Interviewer: What surface of the target does the binder cover?

Designer: A helix, the neighbouring strands and a loop of a putative restriction endonuclease domain-containing protein from Rhodocyclales. The structures and binding outcomes we discuss are all computed, and none has been measured.

Interviewer: The target sequence is: MGQEQLIPRLMSADEFYAWLESQSERYELVDGQPLLMAGATIAHDTVVMNASRLIGNQLLGKPCRPRSADIAVKISTHQVRYPDLSVDCGDPAGTSREAAKPTLVIEVESPSTGMVDAIDKLEEYKSLPSMQYILLVSIKRPRVRFYFRNAAGAWDSQVIIGMESQIEMPLIGVMLSLGDLYYDLSFDAGQK

The starting 64-residue minibinder is: MRRIKGLSDELNRELEAFADHALRYSSITARNFALDFAHLYNVDLELADEIEEAYEEFRRERGR

Predicted starting complex, target first:
Amino acid sequence: MGQEQLIPRLMSADEFYAWLESQSERYELVDGQPLLMAGATIAHDTVVMNASRLIGNQLLGKPCRPRSADIAVKISTHQVRYPDLSVDCGDPAGTSREAAKPTLVIEVESPSTGMVDAIDKLEEYKSLPSMQYILLVSIKRPRVRFYFRNAAGAWDSQVIIGMESQIEMPLIGVMLSLGDLYYDLSFDAGQK
Amino acid sequence: MRRIKGLSDELNRELEAFADHALRYSSITARNFALDFAHLYNVDLELADEIEEAYEEFRRERGR
């Protein structure tokens, strides 16, 4: 009897959520394989907490809700991401492990993310029908890559630079100033 | 992908890997390629135009 070539077993999102219940670490699901997520720094956490507070306060009384990094953004059956923050404009059951209509994701700079994964992650978020905004937030410079859908539904982008600058996200009723986003961080003069 | 003088040898190797991946698996514009590389590797935006041009040349040489 010949040996069958092993094909890696692809874990589904539902299998992954069940598997996570027995894990003490954080993972993403990438091509059906759980991959360990890196820990955060204080600078990273500061920005995430600022964003969470600013967005959460502005969404009070509105239909969209902020979700922490504990709530999945499911890309496909075999692909699950945990952005640092998301805004969910759906109404999922309280027992759900994933956002129903993820409309904004925020990824704050982390020392562990490789370039290939970063490209893939961006394309994955852009592929979601509910996604309207993607923010890639630097912690070493007062600089944000802002992706948004234009009126035709195509993705466009800006680079937003400086503590005095603002990001407008009218579809969810949120505005972020970089000064507020980067509160408690400081940068060398002239950094771009 | 041609080398960028303002980047270290390590960053130029990362740039080449990024370009190879983008060419195969992404429809990213050359502008966004340069800006996303600068974001991920904490590169000064003054180099973004040169990186954009280098990626445009890289794509052209490969019929993309």

Take L to A at binder position 45. Does it bind more tightly than the starting design?

Designer: No, it is predicted to bind far less tightly. L45, in the third helix, rests against the target's R143, I161 and K192. With alanine, no reliable binding arrangement emerges, probably because a methyl group cannot cover that patch.

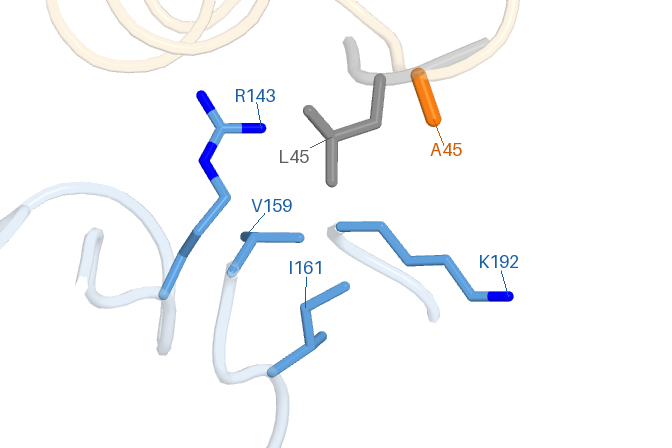
L45A on the earlier pose near target R143, I161 and K192, with the old side chain gray, the new orange and target residues blue. These views use one predicted model apiece and draw its polar contacts as dashes; the discussion ignores those that don't recur across predictions.

Interviewer: Consider V to L at position 43. Does it raise, lower or preserve binding?

Designer: It lowers predicted binding sharply. This loop residue hydrogen-bonds through its backbone to target R143, and the leucine variant has no dependable placement. Valine branches close to the backbone, which may help shape the loop.

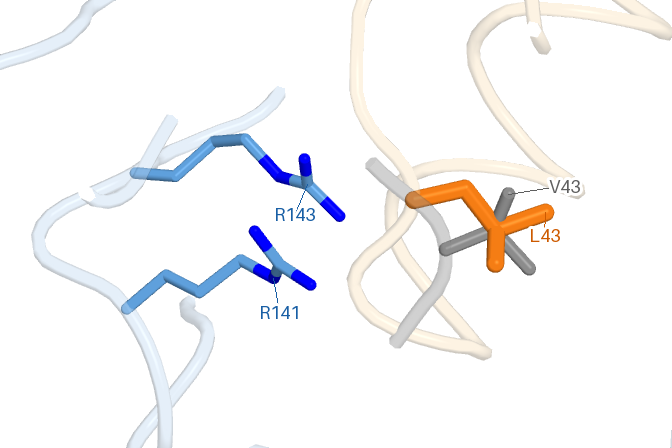
V43L on the earlier pose, near target R141 and R143.

Interviewer: Compare N to Q at position 32 with the running best. Which binds more tightly?

Designer: The running best, by a wide predicted margin. N32, in the second helix, hydrogen-bonds to target R145 and S157 and touches Y147. Glutamine leaves the docking uncertain, perhaps because its amide overshoots those partners.

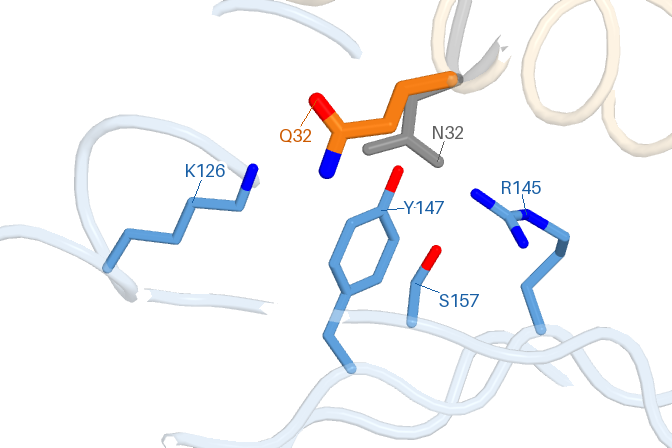
N32Q on the earlier pose, near target R145, Y147 and S157.

Interviewer: What is your verdict on N to R at position 42?

Designer: Very unfavourable; predicted binding plunges. N42, in the loop, lies against target K140 and R141, hydrogen-bonding to R141 through both backbone and side chain. Arginine yields no trustworthy complex, plausibly because it brings bulk and positive charge to a positive site.

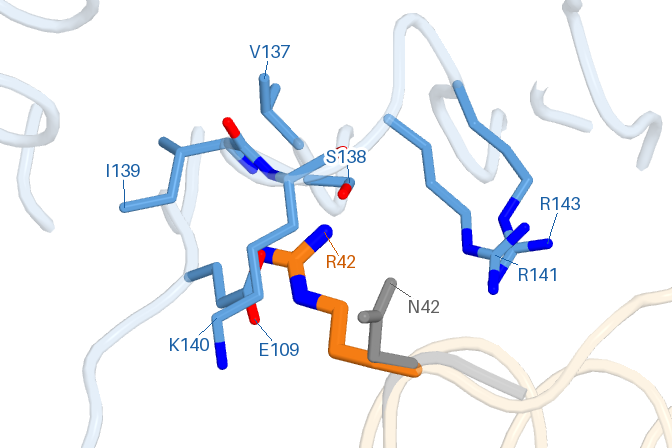
N42R on the earlier pose, near target K140, R141 and R143.

Interviewer: What does L to D at position 35 do to affinity?

Designer: Nothing meaningful; predicted affinity holds steady. L35, in the second helix, touches target R145, while aspartate touches R145 and V159 without forming a salt bridge. Binder H39 gains a hydrogen bond to target L136's backbone, and binder H21 loses contact with V116 and I119. These may cancel out, and leucine stays.

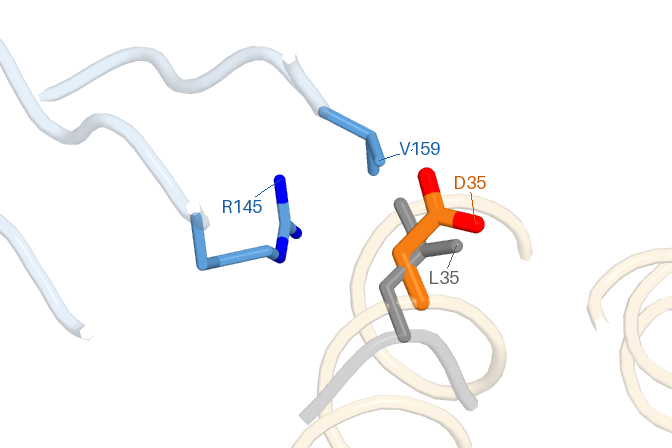
L35D beside target R145 and V159.

Interviewer: Assess D to Y at position 44.

Designer: Predicted binding suffers badly. This loop aspartate forms a salt bridge with target R141. Neutral, bulky tyrosine cannot, which may be why the variant finds no convincing fit.

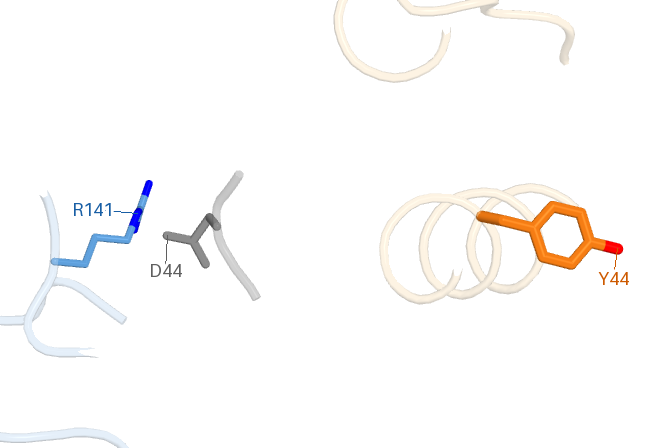
D44Y on the earlier pose, near target R141.

Interviewer: Does N to Q at position 42 bind more tightly than the running best?

Designer: No, less tightly in the prediction. Glutamine keeps asparagine's contacts and adds hydrogen bonds to target E109 and S138, while binder H39 gains contacts with L136's backbone and V144. Those gains don't explain a decline, though both replacements here suggest that a short side chain fits better.

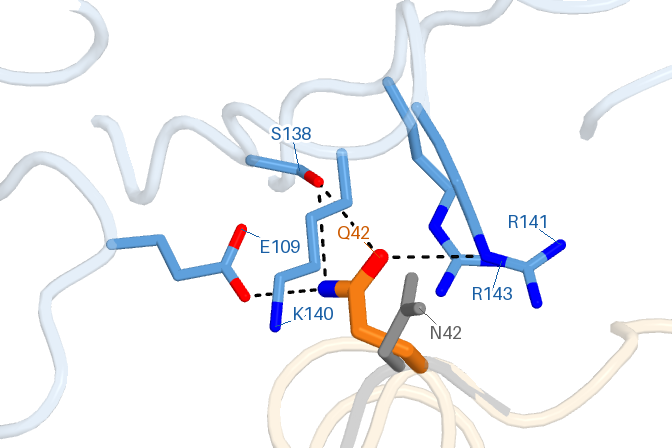
N42Q among target E109, S138, K140 and R141.

Interviewer: Consider N to D at position 32. Which way does binding go?

Designer: Predicted binding rises greatly, and this becomes the running best. The hydrogen bond to target R145 becomes a salt bridge, while the S157 bond and Y147 contact remain. Aspartate seems to supply a complementary charge at the same reach. Binder S26 also gains a hydrogen bond to target E123.

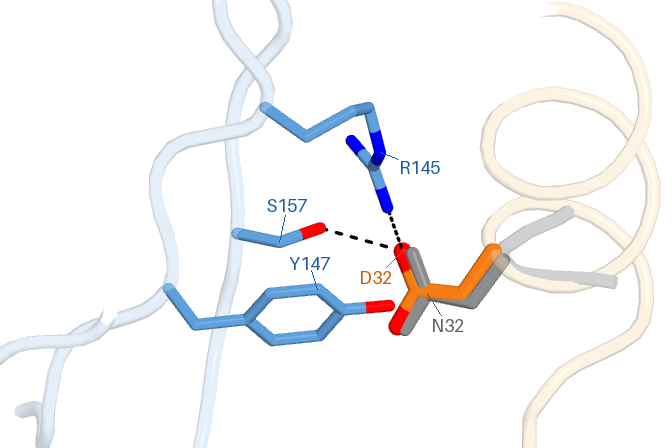
N32D beside target R145, Y147 and S157.

Interviewer: Compare V to I at position 43 with the running best.

Designer: They look equivalent in predicted binding, so valine stays. The backbone bond to target R143 persists, and binder E14 now touches target M115. Isoleucine shares valine's early branching and leucine doesn't, so shape probably matters more than size here.

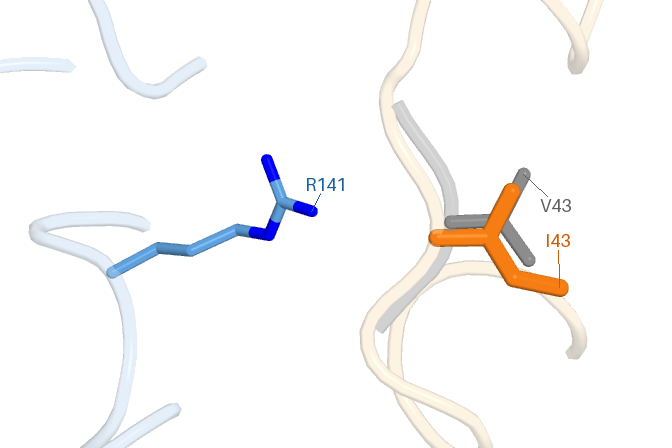
V43I near target R141.

Interviewer: What verdict would you give F to Y at position 18?

Designer: Unfavourable; predicted binding goes down. F18, in the first helix, nestles against target M115 and I119, whereas tyrosine touches M115 and V116. Binder D32 and D36 stop packing against target Y147, and V43 loses its bond to R143. The added hydroxyl may nudge the whole interface.

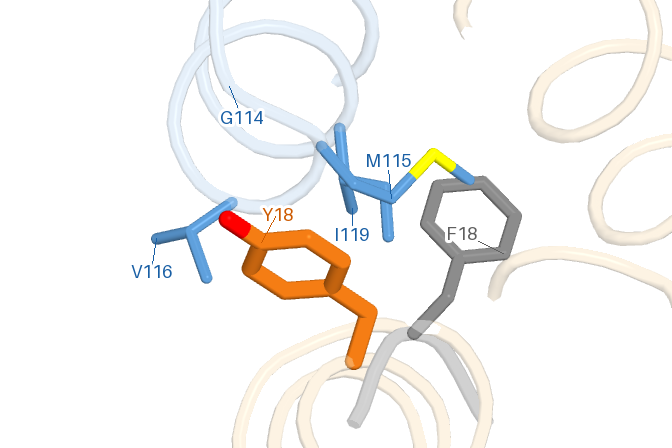
F18Y beside target M115, V116 and I119.

Interviewer: What does S to K at position 26 do to affinity?

Designer: It raises predicted affinity, and is carried forward alongside D32. This loop serine hydrogen-bonds to target E123, but lysine has no persistent partner on the target. Instead, binder Y25 gains contact with I119 and a hydrogen bond to D120, and binder H21 settles against D120. The benefit looks indirect, perhaps from a repositioned loop.

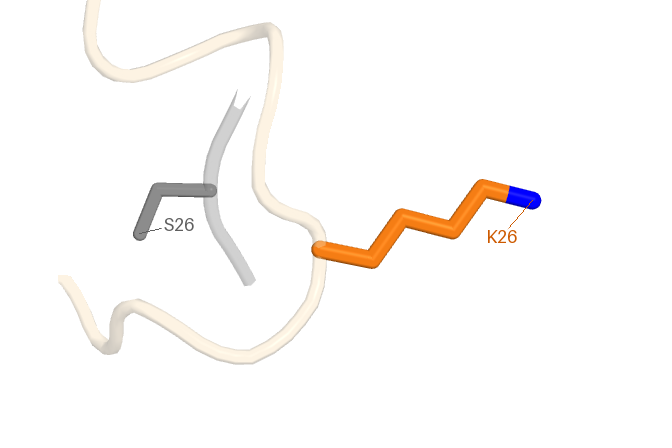
S26K with the old binder laid onto the new pose, and no target residue close enough to draw.

Interviewer: Assess D to E at position 32.

Designer: Binding is expected to suffer severely. Aspartate engages target R145, Y147 and S157, while glutamate gives no credible binding mode. The charge is unchanged, so the extra length is the likely problem.

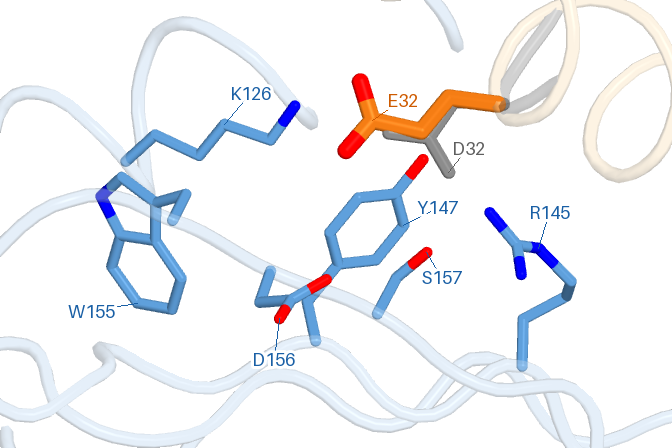
D32E on the earlier pose, near target R145, Y147 and S157.

Interviewer: Does I to V at position 28 bind more tightly than the running best?

Designer: No, about as tightly in the prediction. This loop isoleucine leans against target E123, and valine only grazes I119 and E123. That contact apparently contributes little, and isoleucine stays.

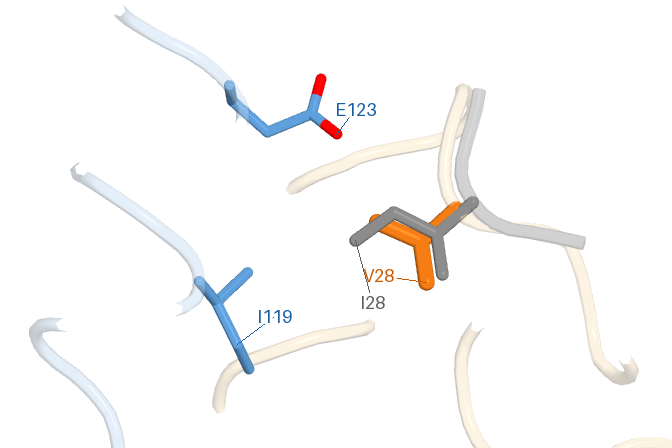
I28V near target I119 and E123.

Interviewer: Consider D to Q at position 32. What happens to binding?

Designer: Predicted binding falls steeply. The contacts with target R145, Y147 and S157 disappear, and the binder shifts. Its Y25 stops packing against target D120, and its S27 and I28 lose E123. Glutamine is both longer and uncharged, so it probably misses on both requirements.

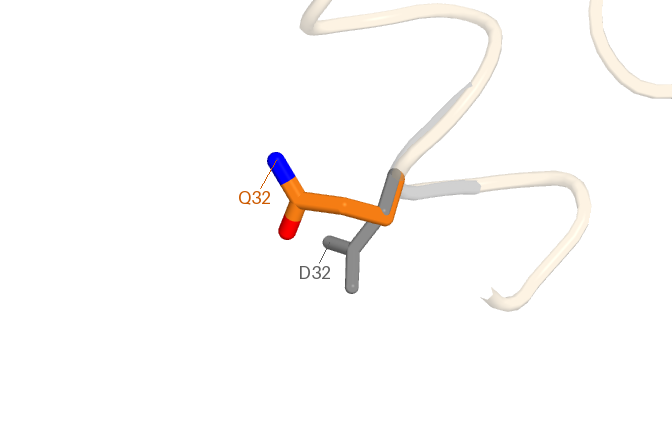
D32Q with the old binder laid onto the new pose, and no target residue close enough to draw.

Interviewer: Compare F to V at position 18 with the running best.

Designer: Neither leads in predicted binding, so phenylalanine stays. Valine keeps target M115 but not I119, and binder L35 loses a contact it has by now with target V159. Since tyrosine also gives up I119, that loss alone is unlikely to explain its decline.

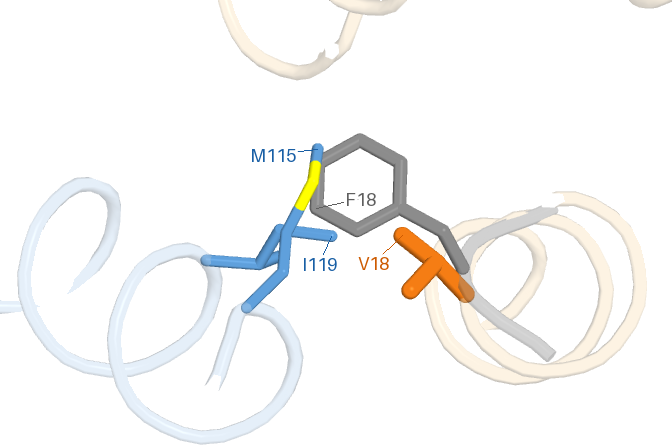
F18V beside target M115 and I119.

Interviewer: Which design is best overall?

Designer: The one combining N to D at position 32 with S to K at position 26. It has a confidently modelled interface and is predicted to bind far better than the start.

Its sequence is: MRRIKGLSDELNRELEAFADHALRYKSITARDFALDFAHLYNVDLELADEIEEAYEEFRRERGR

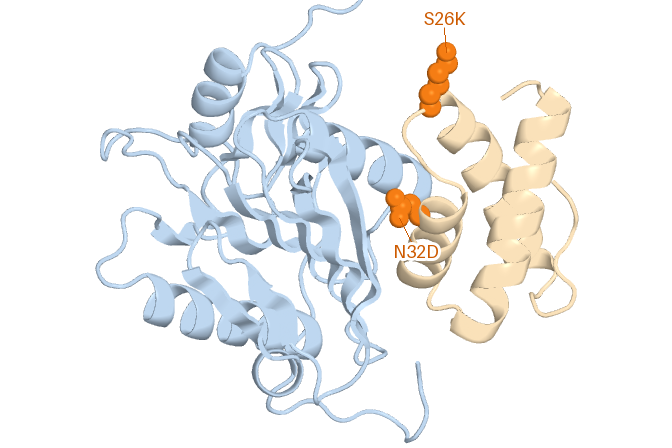
The final complex, with the target pale blue, the binder pale orange and the changed side chains as orange spheres.

Interviewer: So what does this target want from a binder?

Designer: The predictions favour short acidic side chains facing its arginines: binder D32 at R145, alongside D36, and D44 at R141. They also favour compact asparagine at binder position 42, valine or isoleucine at 43, and leucine's nonpolar bulk at 45.

Along the target's helix, they favour a nonpolar residue at binder position 18 against M115, and lysine over serine at 26, which accompanies Y25 reaching I119 and D120. Positions 28 and 35 tolerate the mutations tried. Avoid longer side chains at 32 and 42, leucine at 43, alanine at 45, and tyrosine at 18 or 44.